A tryptophan sits midway along a short strand of the putative transposase from Rhodoferax antarcticus, offering a broad, flat ring for a partner to lean against. That protein is the target here, and the binder is an 87-residue minibinder. All the structures and binding outcomes that follow are computed predictions, not measurements.

The target sequence: MHPGCNIDQVYLCREPIDFRKAINGLSALVEQELGLSPFASALYVFTNRRHTQLKALYWHRNGFCLWQKRLEADQFAWPVDAKAPTASCSLHEFGWLLEGFDLSKNTPHKTLNFARVS

The starting binder: GLEALENAGNLIFPPVLFAPPGEGEKFIYEPKNPFTEEEVEYGIEYIRTFSPEDKAAAKRGLEQMVKSTDNPEIKRQFRRLIKAAEQ

Predicted structure:
Amino acid sequence: MHPGCNIDQVYLCREPIDFRKAINGLSALVEQELGLSPFASALYVFTNRRHTQLKALYWHRNGFCLWQKRLEADQFAWPVDAKAPTASCSLHEFGWLLEGFDLSKNTPHKTLNFARVS
Amino acid sequence: GLEALENAGNLIFPPVLFAPPGEGEKFIYEPKNPFTEEEVEYGIEYIRTFSPEDKAAAKRGLEQMVKSTDNPEIKRQFRRLIKAAEQ
Repeated sequence: MHPGCNIDQVYLCREPIDFRKAINGLSALVEQELGLSPFASALYVFTNRRHTQLKALYWHRNGFCLWQKRLEADQFAWPVDAKAPTASCSLHEFGWLLEGFDLSKNTPHKTLNFARVS
Repeated sequence: GLEALENAGNLIFPPVLFAPPGEGEKFIYEPKNPFTEEEVEYGIEYIRTFSPEDKAAAKRGLEQMVKSTDNPEIKRQFRRLIKAAEQ
């Protein structure tokens, strides 16, 4: 059995966050603001106001992981056009975001789902 | 980076642990408890399958984790994995 180690879903948090938040602050944000479990088989992704940095939070077996990427001269093409607090995508689509691809402009072939757990 | 996340389901340790941060990247892992001996032995054997380039990368990532980890038993376990990467 693979105890939730696969990333089934990527959730991109639409609103910028205070980048002083680390694992404890971001896991609380997932529960309190997104209404999702930070222990799910999911990657929760956040950006700063300038979209120049990204933090990706996930649970792996016995602990939280936080991966961070900063762009020196460029910005992430963040999905800002939604009513929901998150956009969802596949891990492969997340790879495209990391390369600067704008998922919202190119999504006639891929649907961004805003994952607000009702 | 991303390839490590895509392979996470098969590994006891988070795969980004073995891939050092690239330019402009940082990785933090906060395990809640020390690993079992079986888990450490699995990690050692896994690292032994790495190419020399991947072993060097894993060593760099694990060294960062030793610096950021507060639990001395977990530090010792990471150092055992570093030894495997050095062989």

In the starting model, the binder lays a strand beside the one that carries this tryptophan, target Trp67. Binder Gly24, Lys26, Ile28, Glu30 and Lys32 form backbone hydrogen bonds with target Arg70, Gln68, Leu66, Phe64 and Asn62, respectively, while an earlier binder loop lies against target His60. Each candidate applies one or more swaps to the running best, which at first is the starting binder.

Is the P14F candidate predicted to be better, worse or the same as the running best at binding the target?

Result: Worse. Binder Pro14 rests against target His60 and Cys65, and with phenylalanine there the binder cannot be placed with confidence. Proline is compact and restricts the backbone, so a large aromatic ring may both crowd the site and loosen the loop.

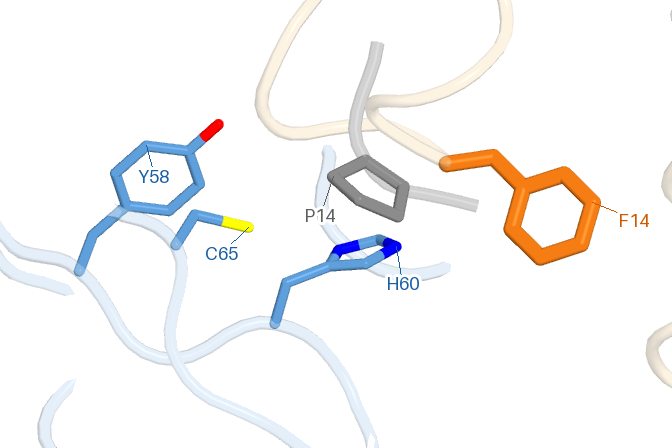
P14F beside target Tyr58, His60 and Cys65, with the old side chain in gray, the new one in orange and target residues in blue. In every panel, a dashed line is a polar contact in that particular model; some don't hold up in repeat predictions, and the text doesn't count them.

Relative to the running best, is E25G modelled as a tighter or a looser binder?

Result: Far looser. Binder Glu25 lies against target Trp67 and Lys69 and forms a salt bridge with the lysine. The glycine candidate has no reliable docking arrangement, plausibly because glycine gives up those side-chain contacts and makes the strand more flexible.

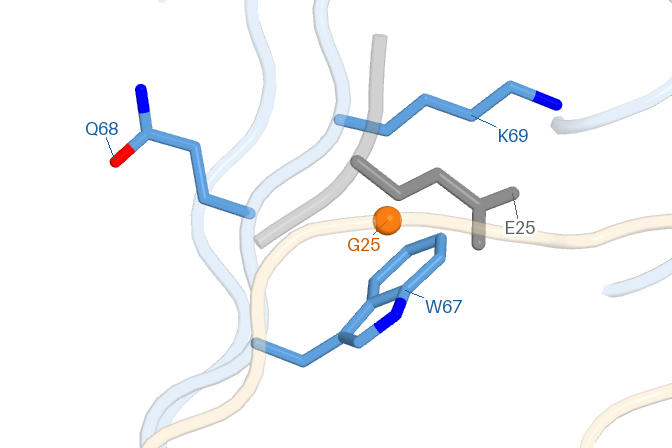
E25G with target Trp67, Gln68 and Lys69.

Is the predicted interaction with the target likely to be reinforced by P31G?

Result: No, likely undermined, and badly. Binder Pro31 only grazes target Asn62 and Gly63, yet without it the binding geometry becomes uncertain. Such light contacts do not explain the loss; perhaps the rigid ring shapes the end of the strand.

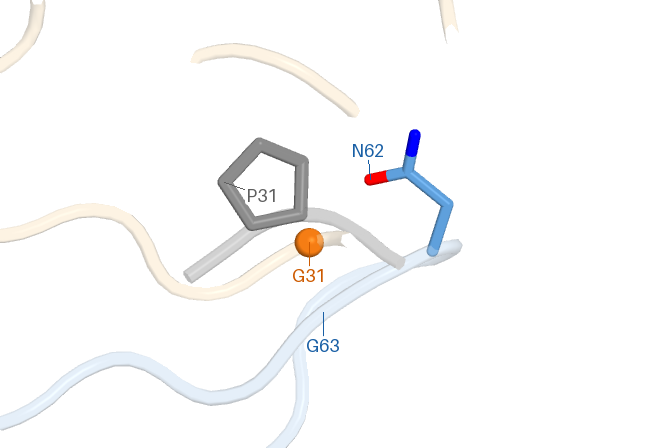
P31G laid onto the earlier design's pose, near target Asn62 and Gly63.

Is G24A/E25K/E30I a weaker or stronger partner for the target in the prediction?

Result: Much weaker, it appears. In the running best, binder Gly24 pairs with the backbone of target Arg70, binder Glu25 attracts target Lys69, and binder Glu30 touches target Ile23 while pairing with target Phe64. No convincing complex emerges for the candidate. Repulsion between the new lysine and target Lys69 is one suspect, but the three effects cannot be separated.

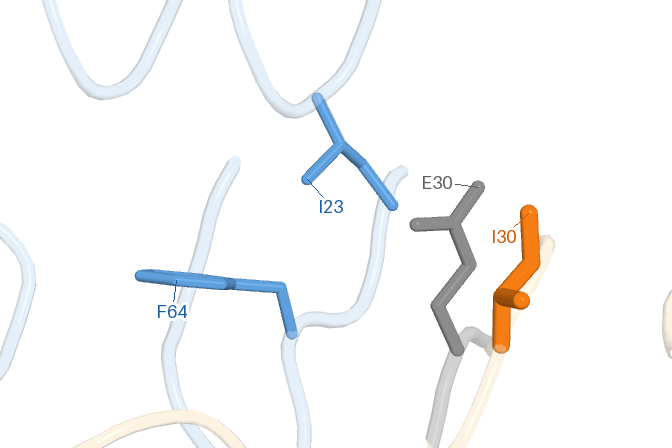
The E30I swap laid onto the earlier design's pose, with target Ile23 and Phe64.

Is K32R expected to bind better, worse or the same as the running best?

Result: Better, and it becomes the running best. Binder Lys32 leans on target Trp59 and pairs with the backbone of target Asn62. Arginine keeps both contacts and also reaches target Phe64. Its longer side chain ends in a flat, charged group that sits well against aromatic rings, which probably suits this patch.

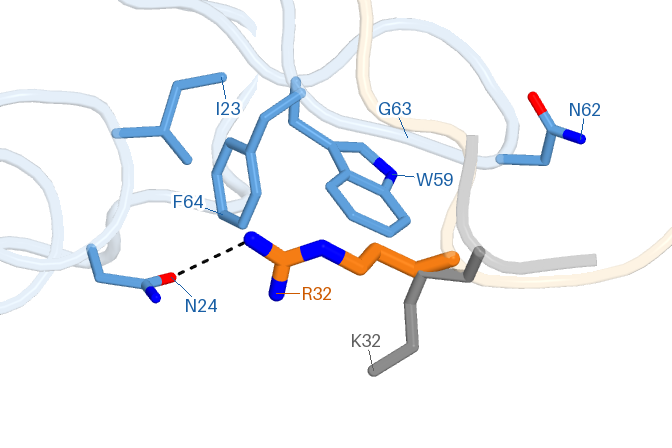
K32R among target Ile23, Asn24, Trp59, Asn62, Gly63 and Phe64.

Compared with the running best, is L5H/E25K/E38Q predicted to be a tighter or a looser binder?

Result: Looser by a wide margin. Binder Leu5 and Glu38 sit in helices and have no lasting target contact in the running best, whereas binder Glu25 meets target Trp67 and Lys69. The candidate's placement is unresolved. Reversing the charge at position 25 is a plausible cause, though the helix swaps could also contribute.

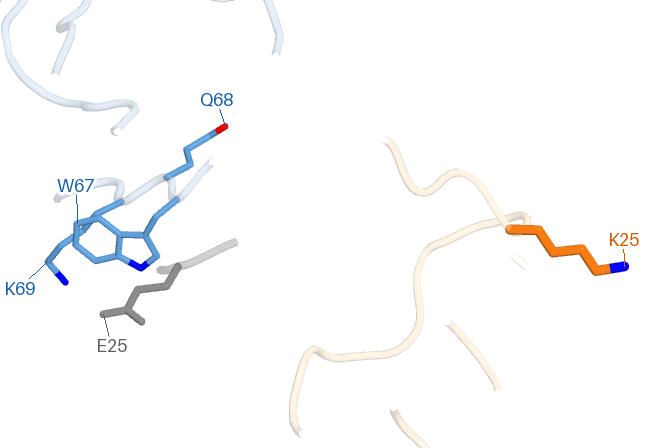
The E25K swap laid onto the earlier design's pose, with target Trp67, Gln68 and Lys69.

Is K26V likely to reinforce the modelled interaction?

Result: No, likely left about as is, so the swap is not kept. Binder Lys26 pairs with the backbone of target Gln68, and valine preserves that bond while adding some packing against the same residue. The backbone seems to do the useful work here.

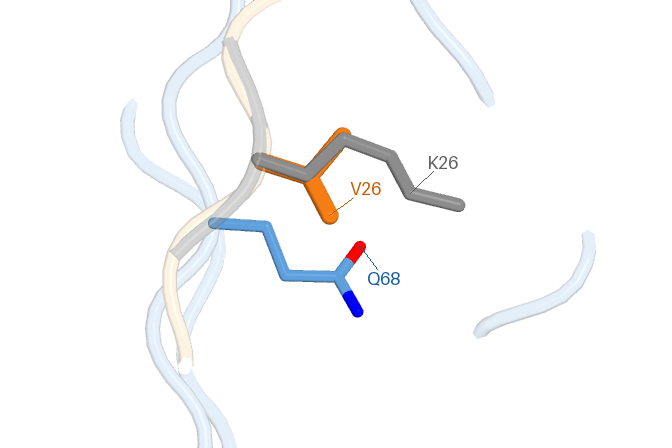
K26V next to target Gln68.

Is Y29L computed to be a weaker or stronger partner for the target?

Result: Far weaker, it appears. On the binder strand, Tyr29 covers target Gly63 and Cys65 and hydrogen-bonds to target Asn62. With leucine, the model finds no dependable fit. Leucine has neither the flat ring nor the hydroxyl, which suggests that hydrophobicity alone is not enough here.

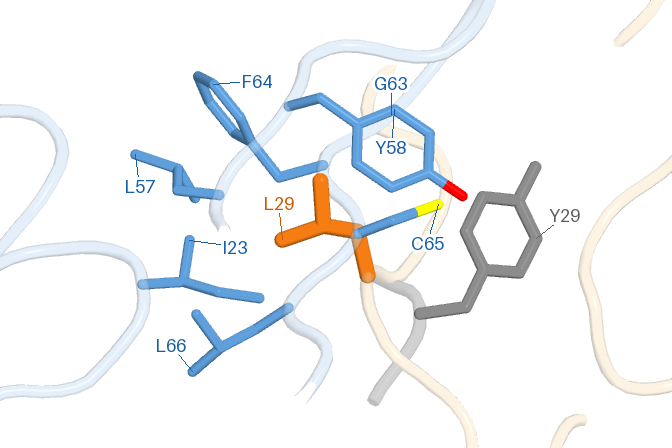
Y29L laid onto the earlier design's pose, with target Ile23, Leu57, Tyr58, Gly63, Phe64, Cys65 and Leu66.

For predicted binding, is V16K better, worse or the same as the running best?

Result: Better, so it joins K32R in the running best. Binder Val16, in the loop, makes no consistent contact, but lysine reaches target Trp67. Its long hydrocarbon stem and positive tip can both interact favorably with a tryptophan ring, which may explain the gain. Elsewhere, binder Arg32 picks up contact with target Phe39.

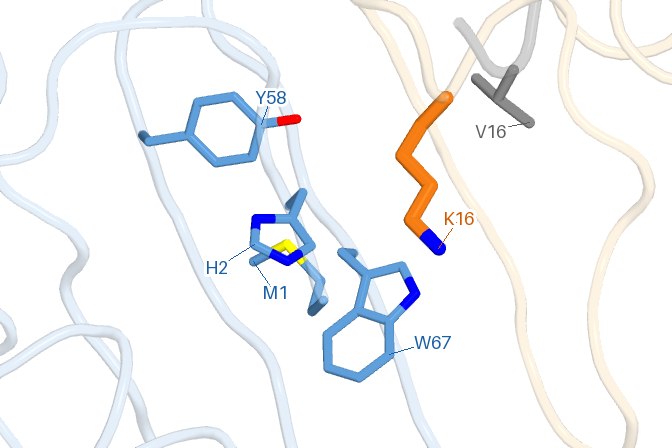
V16K with target Met1, His2, Tyr58 and Trp67.

Relative to the running best, is P31H expected to be a tighter or a looser binder?

Result: Much looser. Binder Pro31 again just brushes target Asn62 and Gly63, and histidine leaves the complex poorly defined. Since both a tiny and a bulky replacement fare badly, proline's hold on the backbone is a likelier explanation than size.

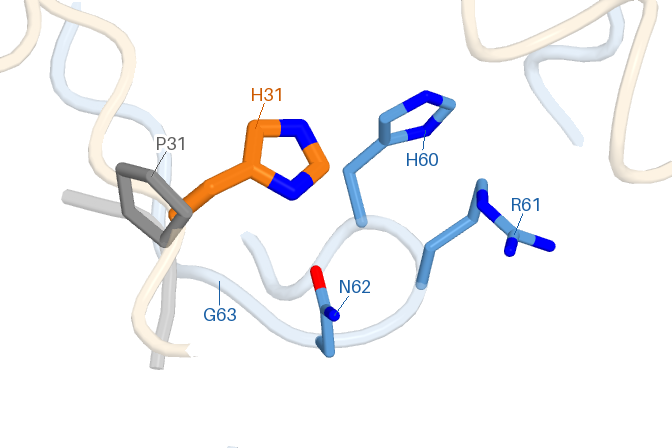
P31H near target His60, Arg61, Asn62 and Gly63.

Is the computed interaction likely to be reinforced by F13K?

Result: No, likely undermined severely. Binder Phe13 skims target His60, whereas lysine skims target Asn6. The binder shifts, so that its Leu11 loses a hydrogen bond to target His60 and its Pro14 leaves target His60 and Cys65. The phenylalanine may support the loop shape that its neighbors need.

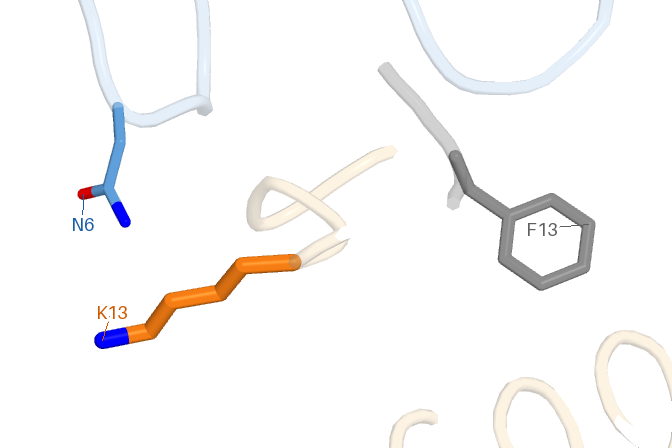
F13K near target Asn6, with the old binder laid onto the new pose.

Does K26R make a weaker or stronger predicted partner?

Result: Apparently neither, and lysine stays. Arginine retains the backbone bond to target Gln68 and adds nothing new. As with valine, the outcome fits a position where the side chain matters little.

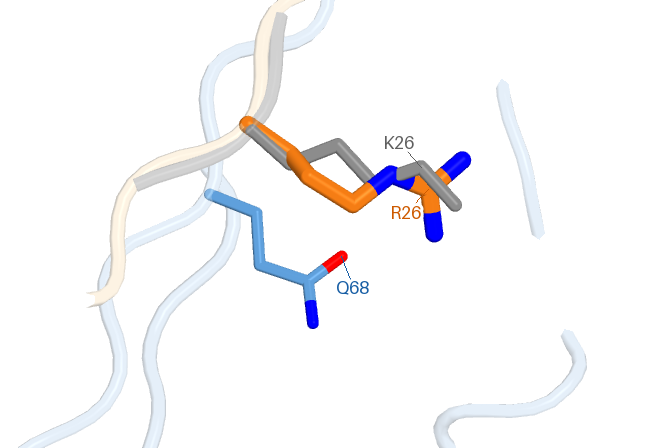
K26R next to target Gln68.

Is P14L modelled to bind better, worse or the same as the running best?

Result: Far worse. Leucine does not maintain the proline's contacts with target His60 and Cys65, and the binder moves. Binder Leu11 loses its bond to target His60, and binder Lys16 leaves target Trp67. Binder Arg32 trades target Phe39 for Asn24 and Phe64, and binder Asn33 gains a backbone bond to target Asn62, evidently without compensating. As with P14F, the loop seems to need proline's shape.

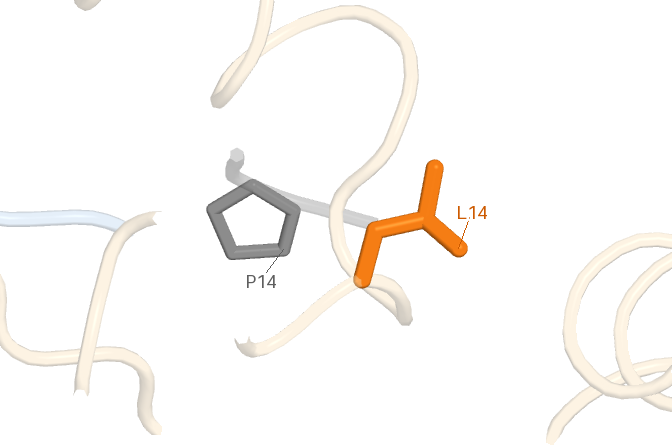
P14L with the old binder laid onto the new pose and no target residue close enough to draw.

Against the running best, is E30R a tighter or a looser binder in the prediction?

Result: Far looser. Binder Glu30 rests on target Ile23 and pairs with the backbone of target Phe64, while the arginine candidate cannot be positioned reliably. Added length or reversed charge could be responsible, but the glutamate has no salt bridge to the target, so the contacts leave the reason open.

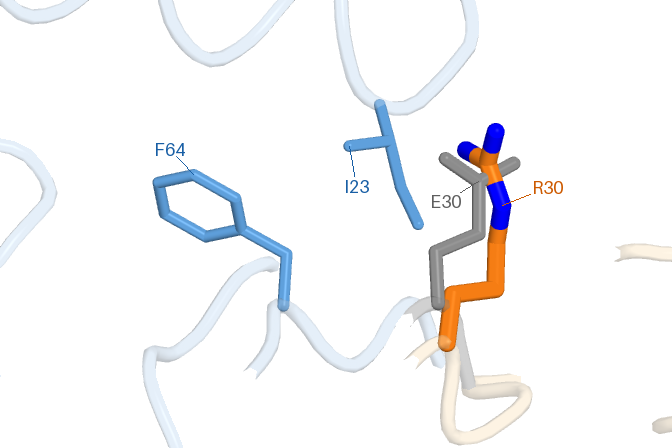
E30R laid onto the earlier design's pose, with target Ile23 and Phe64.

Is E25N likely to reinforce the predicted interaction?

Result: No, likely undermined to a large degree. In this running best, binder Glu25 both lies against target Trp67 and hydrogen-bonds to it. Asparagine makes only glancing contact with target Trp67, Gln68 and Lys69. The binder slips, taking its Pro14 off target His60 and Cys65 and its Lys16 off target Trp67. The shorter, neutral side chain probably lacks the reach or charge to anchor this end of the strand.

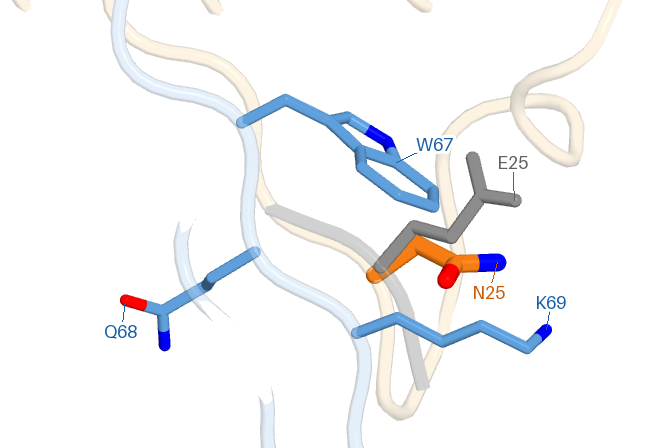
E25N with target Trp67, Gln68 and Lys69.

Is L5Q/K26V/I28V expected to be a weaker or stronger partner for the target?

Result: Stronger, it appears, and all three swaps enter the running best. Binder position 5 still has no stable contact, and the two valines keep the backbone bonds to target Gln68 and Leu66. The gains lie elsewhere: binder Leu11 pairs with the backbone of target Gly4, and binder Arg32 gives up target Phe39 to touch target Phe64 and hydrogen-bond to target Asn24. Valine favors strands and may help this one settle, but K26V alone changed little, and no single swap can take the credit.

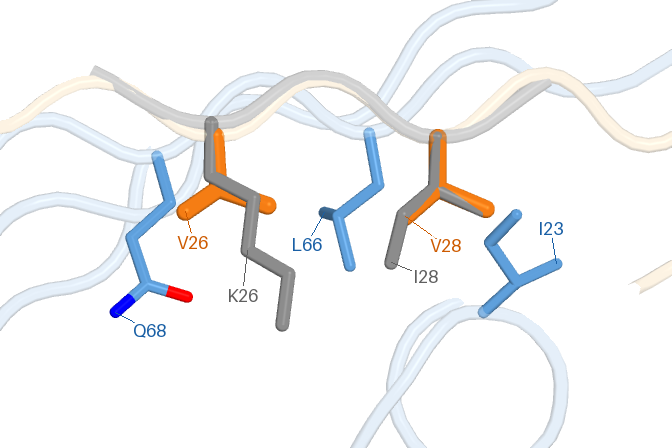
I28V and K26V with target Ile23, Leu66 and Gln68.

Relative to the running best, is E25I computed to be a tighter or a looser binder?

Result: Much looser. Isoleucine's side chain cannot reproduce the hydrogen bond between binder Glu25 and target Trp67, and no trustworthy arrangement is found. Because isoleucine suits strands well, the loss points to glutamate's chemistry more than to backbone preference.

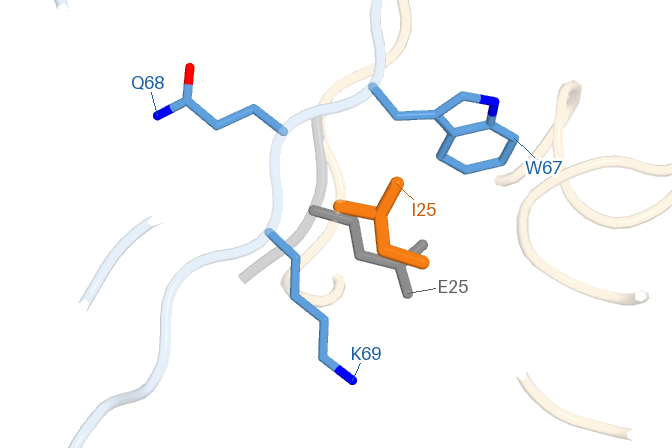
E25I with target Trp67, Gln68 and Lys69.

Is the modelled interaction likely to be reinforced by V28L?

Result: No, likely undermined heavily. Leucine keeps the backbone bond to target Leu66 and adds packing against it, but the binder is displaced: its Leu11 loses target Gly4, and its Pro15 loses target Pro3. Isoleucine, which is the same size, served here earlier, so the difficulty may be that leucine branches farther from the backbone. A local contact gained can accompany distant contacts lost.

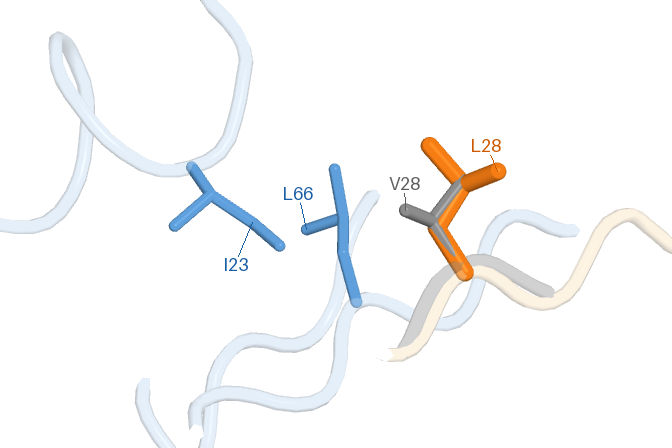
V28L beside target Ile23 and Leu66.

Is P14F/V26G/E30H predicted to bind better, worse or the same as the running best?

Result: Far worse. The swaps affect binder Pro14, which meets target His60 and Cys65, binder Val26, which pairs with target Gln68, and binder Glu30, which meets target Ile23 and Phe64. How the candidate would sit is unclear. P14F was unfavorable alone in the starting binder, and the two strand swaps may add to the damage, though their shares are unknown.

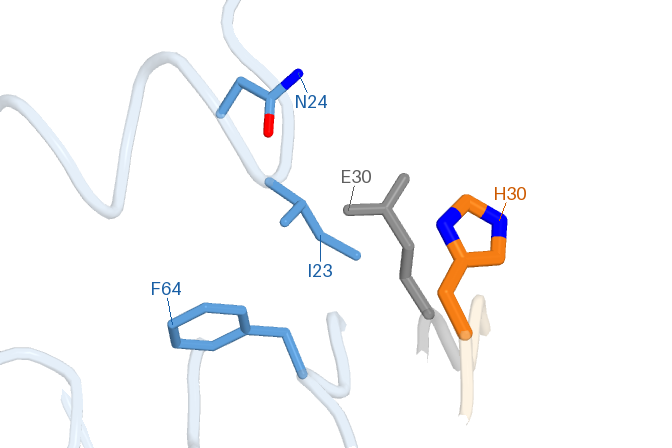
The E30H swap with target Ile23, Asn24 and Phe64.

The best design overall carries L5Q/V16K/K26V/I28V/K32R. It is predicted to bind far better than the starting binder, and its interface is modelled with confidence.

Its sequence: GLEAQENAGNLIFPPKLFAPPGEGEVFVYEPRNPFTEEEVEYGIEYIRTFSPEDKAAAKRGLEQMVKSTDNPEIKRQFRRLIKAAEQ

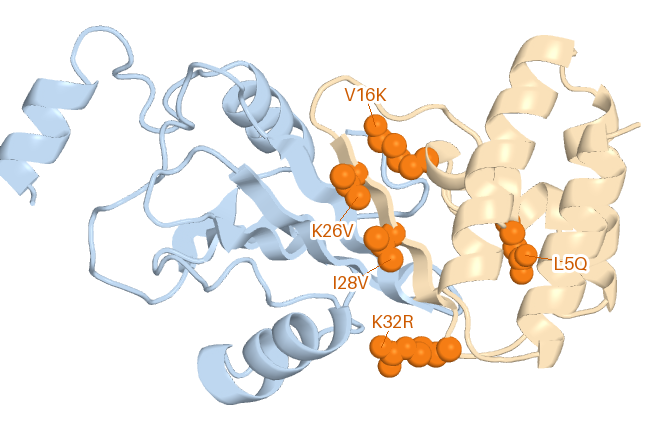
The whole final complex, with the target in pale blue, the binder in pale orange and the side chains that differ from the start as orange spheres.

For this target, the predictions favor a binder whose backbone pairs along target Asn62 to Arg70. Along that binder strand, they favor glutamate at 25 against target Trp67, tyrosine at 29 reaching target Asn62, glutamate at 30 beside target Ile23, and proline at 31. Binder Phe27 also lies on target Cys65 and Trp67, though it is never varied. Binder position 28 suits a residue that branches near the backbone, valine or isoleucine, while position 26 accepts lysine, arginine or valine.

In the binder's loops, the predictions favor long, positive side chains beside the target's aromatic rings: arginine at 32 for target Trp59 and Phe64, and lysine at 16 for target Trp67. They also favor keeping binder Pro14 against target His60 and Cys65, with binder Phe13 next to it.

They disfavor glycine, asparagine or isoleucine at binder position 25, leucine at 28 or 29, arginine at 30, and every tested replacement of the prolines at 14 and 31. They also caution against treating light contact as freedom to swap: binder Phe13 and Pro31 scarcely meet the target, yet replacing either brings a large predicted loss.